User: Which surface does this 69-residue minibinder cover on the DUF6884 domain-containing protein from Capnocytophaga sp. oral taxon 336?

The target: MNCKMRTIVLISCASQKEDSKMEAEKIYKSTLFKKSLAYAKKLKPDAIYILSALHHLLPLDRVTAPYNLTLNTMSKKERTEWGKKVVEQLKQVANLEKDTFVVLAGENYLTPIQSHLKHLELPLKGMKIGERLQFLTNKTA

The starting binder: QMPEAFKRYPPKMQPKLLEDAEEFYSYLKEFPEGMTMEEAISEFLDSQDFDDEFVKEGLAEVWNRFLAQ

Predicted starting complex, target first:
Amino acid sequence: MNCKMRTIVLISCASQKEDSKMEAEKIYKSTLFKKSLAYAKKLKPDAIYILSALHHLLPLDRVTAPYNLTLNTMSKKERTEWGKKVVEQLKQVANLEKDTFVVLAGENYLTPIQSHLKHLELPLKGMKIGERLQFLTNKTA
Amino acid sequence: QMPEAFKRYPPKMQPKLLEDAEEFYSYLKEFPEGMTMEEAISEFLDSQDFDDEFVKEGLAEVWNRFLAQ
């Protein structure tokens, strides 16, 4: 019997990737990504997904080739269209009205999807990169 | 010191770009060794919601100054 609302963590991807295809959770070289993933796993959520500039909503175990695309160089219009695709995918794996979404992402990845998520938590909000890294390190020590 | 690359921007933009350079320098002081310049710049820009890749040249100057100290 499944009466409880789910907690889903979303982590934005990083620009630097490994040189060969591998599981998505292993392909990003960013320290911020790695610490965010470690924190996400410590929360013991019902699911963790990557917000990928190329693949949109990306499961951790999906084998992914390295790619060179980031929302940070997209126009606002392009980021909006990206967000629509992510929301379509989220609807297939989550309940946007009932589930809690913990988002570990920068504004360019958050803004296009934020209004569609009823219960949103932003643990890194207002933090600069050094503060984010310190927070995540402290939470996973 | 403002990176030479940032002097190509209109004077109105230069104070903000200087703030970004100073923040990047501070970030480098706190970061574990072992990063390449490209990794450091990419991680910093990922966190800053930048739309403009022109700043990469200025951040490379900051990196080089950091190494020279």

Advisor: It covers the target's loop at Ser15 and Gln16, the stretch from Ser30 to Leu32, patches around Asn72 and Glu107, and Lys128 with the helix that follows. The binder meets them mainly with its second and third helices and adjoining loops. Every structure and binding effect described here is computed, not measured.

User: What happens with alanine in place of the binder's Ser42 and Ser47, and glutamate in place of Asp49?

Advisor: Ser42 hydrogen-bonds to the target's Gln16, Ser47 rests on Ile129, and Asp49 bonds to the Glu107 backbone. The variant is predicted to bind better and becomes the working design. The alanines keep the packing, while the longer Glu49 also reaches the target's Asn108 backbone. That reach may help, as may a nonpolar alanine beside Ile129, but neither is tested alone.

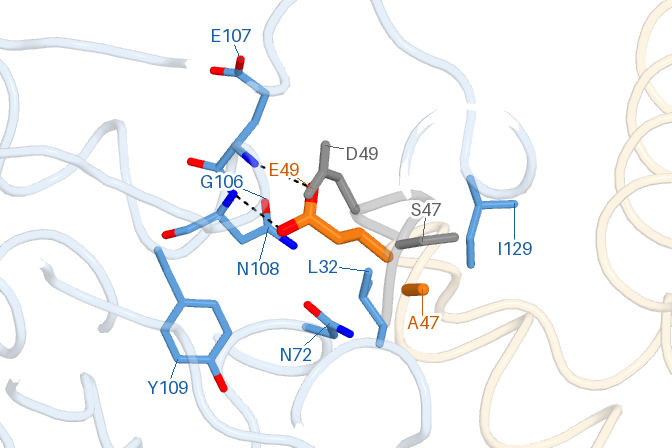
Glutamate in place of Asp49 and alanine in place of Ser47 near the target's Glu107, Asn108 and Ile129, with old side chains gray, new ones orange and target residues blue. Each close-up shows one of several predicted models, with close polar atoms joined by dashes; the text goes by what most predictions agree on, which may be fewer bonds.

User: And valine in place of Glu43, with leucine in place of Phe50?

Advisor: Glu43 hydrogen-bonds to the target's Ser30 and the backbone of Thr31 and Leu32; loop residue Phe50 grazes Asn72. This ranks far better, and both replacements are kept. Neither new residue makes much contact, so their own interactions don't explain it. Elsewhere, the binder's Phe24 settles against the target's Ile129 and Leu133, which may contribute.

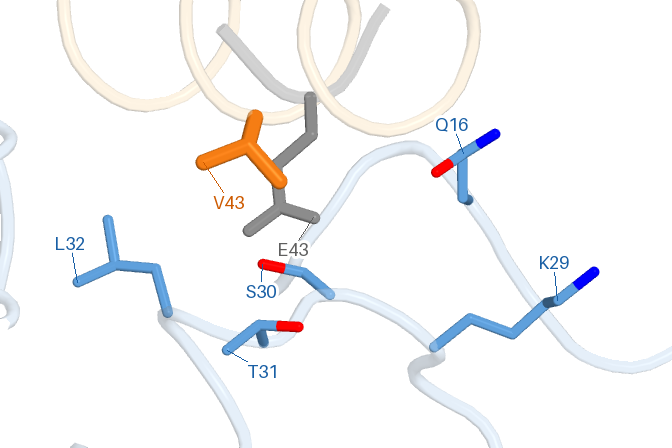
Valine in place of Glu43, beside the target's Ser30, Thr31 and Leu32.

User: What about lysine in place of Glu23, arginine in place of Tyr27, glutamine in place of Glu39 and serine in place of Ala47?

Advisor: Glu23 bonds to the backbone of the target's Gly130 and Glu131, Tyr27 lies against Leu133, Glu39 brushes Gln16, and Ala47 meets Ile129. The variant is a far poorer predicted binder, with no reliable placement. Backbone NH groups at the start of a helix suit a carboxylate, so lysine there, near the target's Lys128, is one suspect.

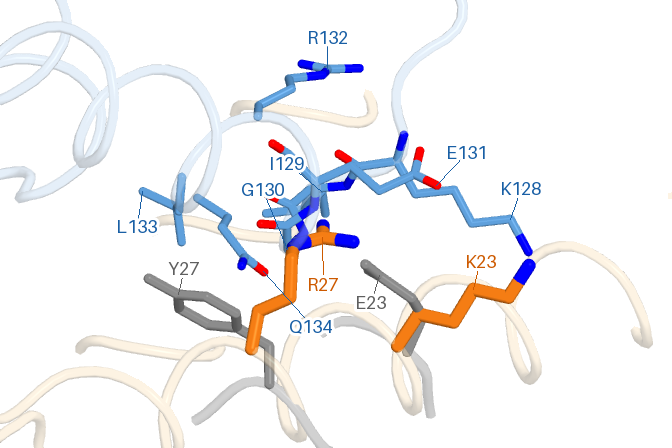
Lysine in place of Glu23 and arginine in place of Tyr27, laid onto the earlier pose by the target's Lys128 to Gln134.

User: Glutamate in place of Asp20, and alanine in place of Met35?

Advisor: Asp20 hardly reaches the target's Lys128, and loop residue Met35 leans on Thr31. The pair is predicted to impair binding greatly, leaving the binder's position uncertain. Losing methionine's bulk could loosen the loop, though the two replacements aren't separated.

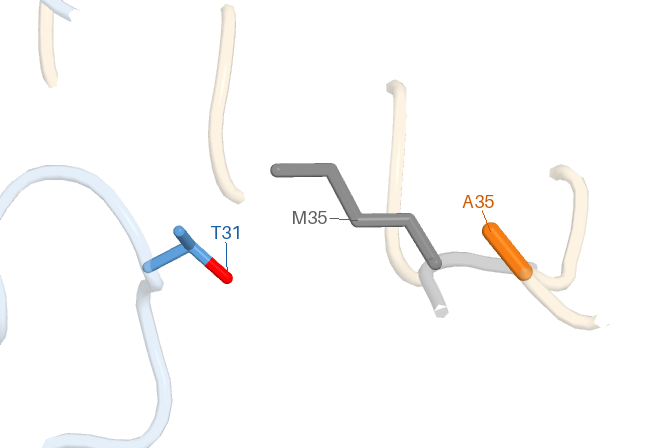
Alanine in place of Met35, laid onto the earlier pose beside the target's Thr31.

User: How about aspartate in place of Glu19 and tryptophan in place of Glu23?

Advisor: Glu19 forms a salt bridge with the target's Lys128, and Glu23 caps the helix beyond it. This ranks far worse. Both new residues only skim Lys128, although the binder's Asp20 picks up a salt bridge. Tryptophan cannot accept the backbone hydrogen bonds, a likely cost.

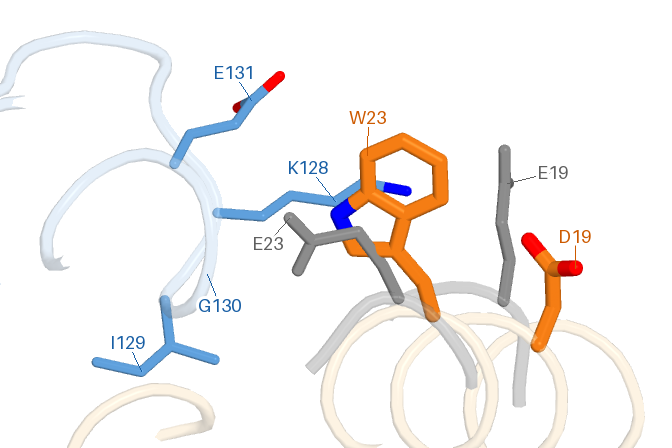
Tryptophan in place of Glu23 and aspartate in place of Glu19, near the target's Lys128 to Glu131.

User: Suppose we have methionine in place of Glu23, arginine in place of Glu39 and isoleucine in place of Val43?

Advisor: Glu23 holds that cap, while Glu39 and Val43 lightly touch the target's Gln16 and Ser30 to Leu32, respectively. The variant is predicted to bind much worse, and no dependable pose emerges. Methionine has glutamate's reach without its carboxylate, which may matter, but the other replacements could share the blame.

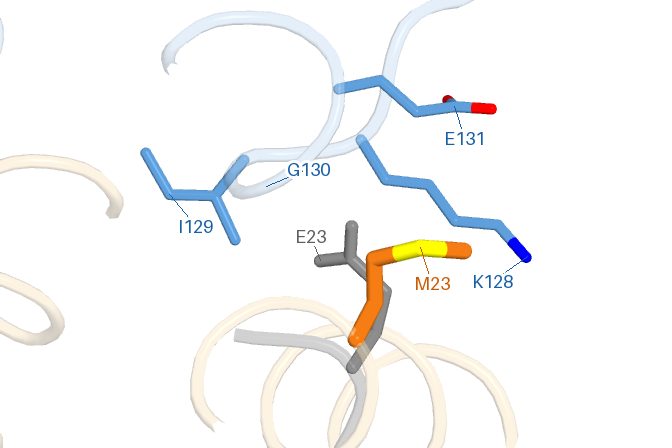
Methionine in place of Glu23, by the target's Lys128 to Glu131.

User: Tyrosine in place of both Glu23 and Glu49, with tryptophan in place of Phe24?

Advisor: The glutamates bond to the target's backbone, around Gly130 and Glu107 respectively, and Phe24 covers Ile129 and Leu133. The result ranks far worse, without a trustworthy docking position. Larger rings may crowd these sites while disrupting their hydrogen bonds.

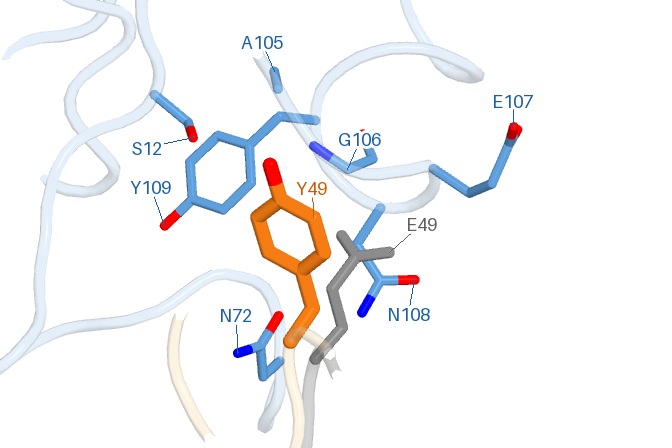
Tyrosine in place of Glu49, laid onto the earlier pose by the target's Asn72 and Gly106 to Asn108.

User: What of glutamine in place of Phe44 and aspartate in place of Glu49?

Advisor: Phe44 sits against the target's Ile129; Glu49 bonds to the Glu107 and Asn108 backbone. This is a much poorer predicted binder. Asp49 loses the bond to Asn108, and Gln44 still meets Ile129, but a polar amide probably suits that greasy side chain less than a phenyl ring does.

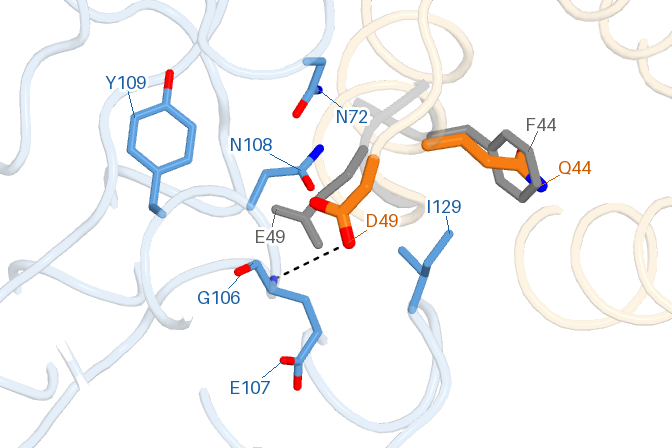
Aspartate in place of Glu49 and glutamine in place of Phe44, near the target's Glu107, Asn108 and Ile129.

User: And tyrosine in place of both Lys16 and Glu38, isoleucine in place of Glu39 and methionine in place of Gln48?

Advisor: The binder's Lys16 has no lasting contact, both glutamates graze the target's Gln16, and Gln48 touches Ile129. These replacements are predicted to impair binding severely, and the complex is left undefined. Such modest contacts offer no clear explanation.

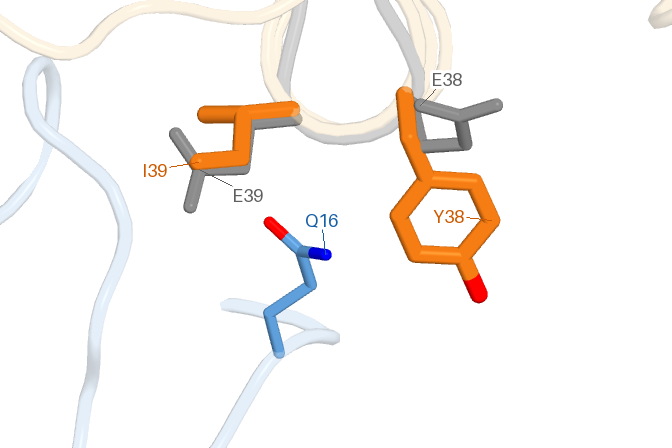
Isoleucine in place of Glu39 and tyrosine in place of Glu38, laid onto the earlier pose by the target's Gln16.

User: Glutamine in place of Lys16, tyrosine in place of Glu19, and leucine in place of both Phe44 and Asp46?

Advisor: Lys16 stays clear of the target, Glu19 pairs with its Lys128, Phe44 meets Ile129, and Asp46 hydrogen-bonds to Ser15's side chain and backbone. The variant ranks far worse and cannot be placed with confidence. Losing the salt bridge and the serine bonds together plausibly costs it.

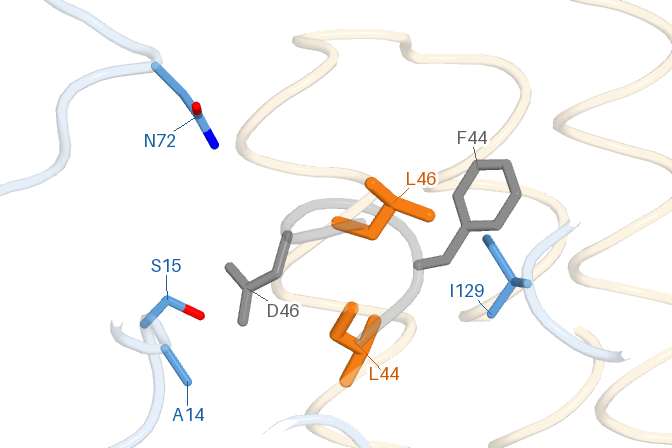
Leucine in place of Asp46 and Phe44, laid onto the earlier pose by the target's Ser15 and Ile129.

User: What about alanine in place of Pro15, lysine in place of Met37, glutamate in place of Val43 and serine in place of Glu49?

Advisor: Pro15 and Met37 make no steady contact, Val43 skims the target's Ser30 to Leu32, and Glu49 bonds to Glu107 and Asn108. This is a better predicted binder and becomes the working design. Ala15 and Lys37 stay off the interface. Glu43 regains its hydrogen bonds, so the earlier gain may have owed more to Leu50 than to valine. Ser49 bonds to the target's Glu107 backbone and, through its own backbone, to Asn108. No single replacement can be credited.

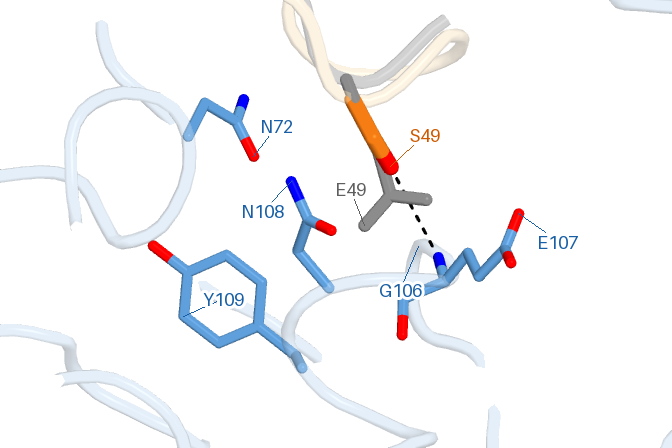
Serine in place of Glu49, by the target's Asn72 and Gly106 to Tyr109.

User: Then glutamate in place of Asp20, asparagine in place of Glu23 and glutamine in place of Leu67?

Advisor: Asp20 now pairs with the target's Lys128, Glu23 bonds to the backbone from Ile129 to Glu131, and Leu67, in the fourth helix, is off the interface. The variant is predicted to bind worse. Glu20 keeps the salt bridge and Gln67 stays clear, but Asn23 loses contact, probably being too short, and the binder's Glu19 loses its bridge.

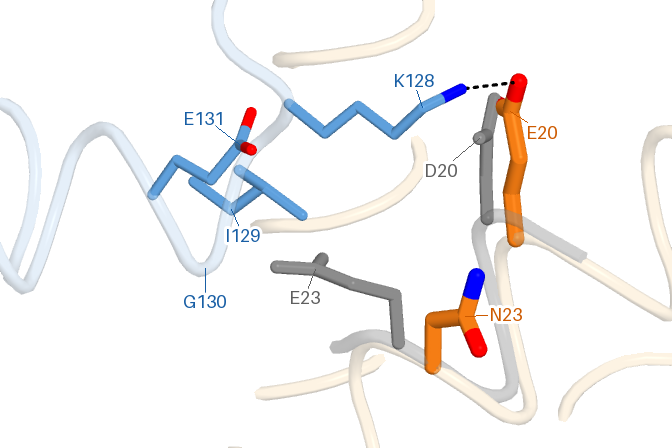
Asparagine in place of Glu23 and glutamate in place of Asp20, near the target's Lys128 to Glu131.

User: And just glutamate in place of Asp20 and asparagine in place of Glu23?

Advisor: The same salt bridge and helix cap are involved. This also ranks worse, so the drop doesn't require Gln67. Glu20 touches the target's Lys128 without a bridge, and Asn23 scarcely reaches it. The missing cap is common to both variants and a likely cause.

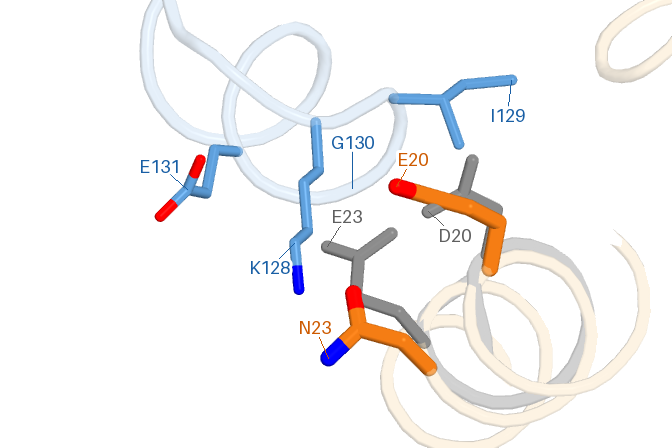
Asparagine in place of Glu23 and glutamate in place of Asp20, beside the target's Lys128, Ile129, Gly130 and Glu131.

User: Serine in place of Glu23, asparagine in place of Ala42, glutamine in place of Glu43 and alanine in place of Leu45?

Advisor: Glu23 caps the target's helix, Ala42 rests on Gln16, Glu43 grips Ser30 to Leu32, and Leu45 brushes Asn72. The variant is predicted to bind far worse. Of the target's hydrogen-bond partners, Ser23 keeps only Gly130 and Gln43 only Thr31. Asn42 hardly touches, Ala45 loses contact, and both bridges to the target's Lys128 go. These losses probably add up.

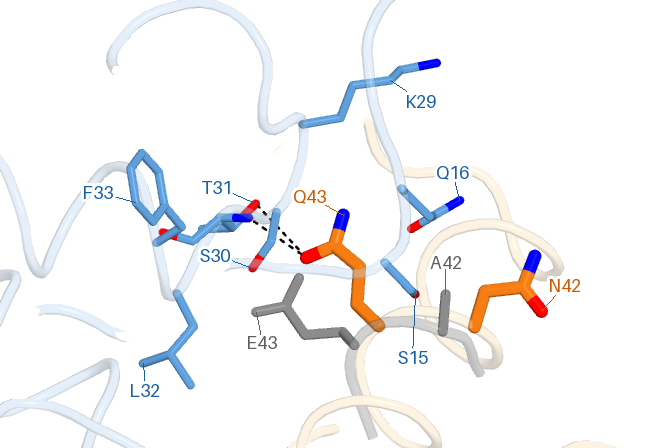
Glutamine in place of Glu43 and asparagine in place of Ala42, near the target's Gln16 and Ser30 to Leu32.

User: What happens with serine in place of Asp20 and methionine in place of Asp46?

Advisor: Asp20 pairs with the target's Lys128, and Asp46 bonds to Ser15. This ranks far worse, with no convincing pose. Serine lacks the charge and methionine is a poor hydrogen-bond partner, so either could be responsible.

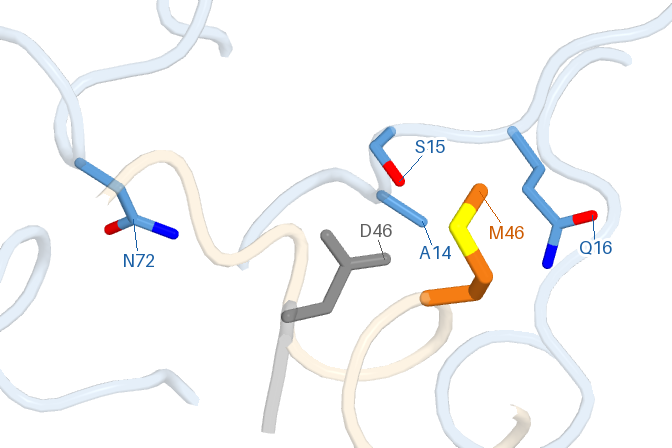
Methionine in place of Asp46, laid onto the earlier pose by the target's Ala14, Ser15 and Gln16.

User: And glutamate in place of Ser49, with glutamine in place of Leu67?

Advisor: Ser49 bonds to the target's Glu107 and Asn108; Leu67 has no steady contact. The pair is predicted to impair binding greatly. Glu49 recovers its earlier contacts and Gln67 stays clear, but the binder's Asp20 loses its bridge and Glu23 part of its cap. Glutamate belonged to earlier improved designs, so its fit may depend on context, or Gln67 may disturb the fold.

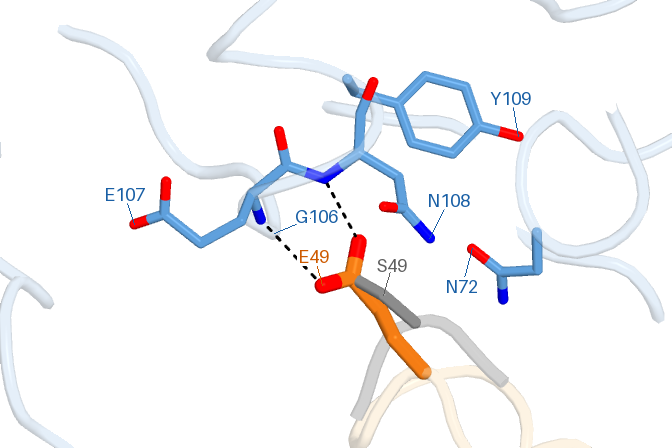
Glutamate in place of Ser49, by the target's Asn72 and Gly106 to Tyr109.

User: Which design comes out best overall?

Advisor: The working design with Ala15, Lys37, Ala42, Ala47, Ser49 and Leu50, and Glu43 restored. It ranks far better than the start, with a confidently predicted interface.

Its sequence: QMPEAFKRYPPKMQAKLLEDAEEFYSYLKEFPEGMTKEEAIAEFLDAQSLDDEFVKEGLAEVWNRFLAQ

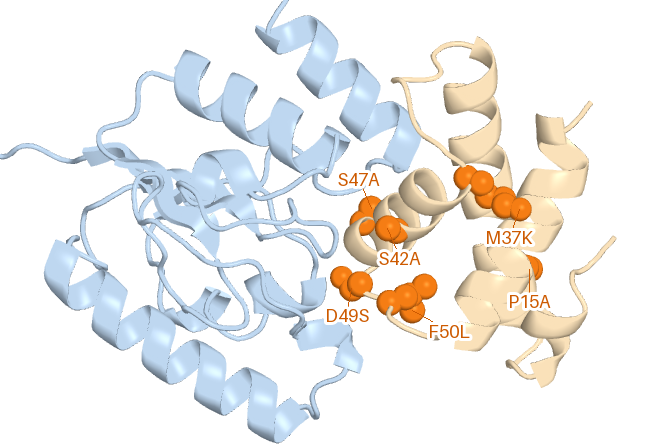
The final complex, with the target pale blue, the binder pale orange and side chains that differ from the start as orange spheres.

User: So what does this target want from a binder?

Advisor: The predictions favor acidic side chains facing the target's backbone: Glu23 at Ile129 to Glu131, Asp46 at Ser15, and Glu43 at Ser30 to Leu32, though valine is also tolerated there. The binder's Glu19 and Asp20 pair with the target's Lys128. Aromatic Phe24, Tyr27 and Phe44 cover the target's nonpolar Ile129 and Leu133, and Met35 rests on Thr31. Small residues suit binder positions 42, 47 and 49, alongside leucine at 50.

They disfavor replacing Glu23, putting nonpolar residues at 46, and stripping the acids around the target's Lys128. Since every variant combines replacements, each of these preferences is an inference.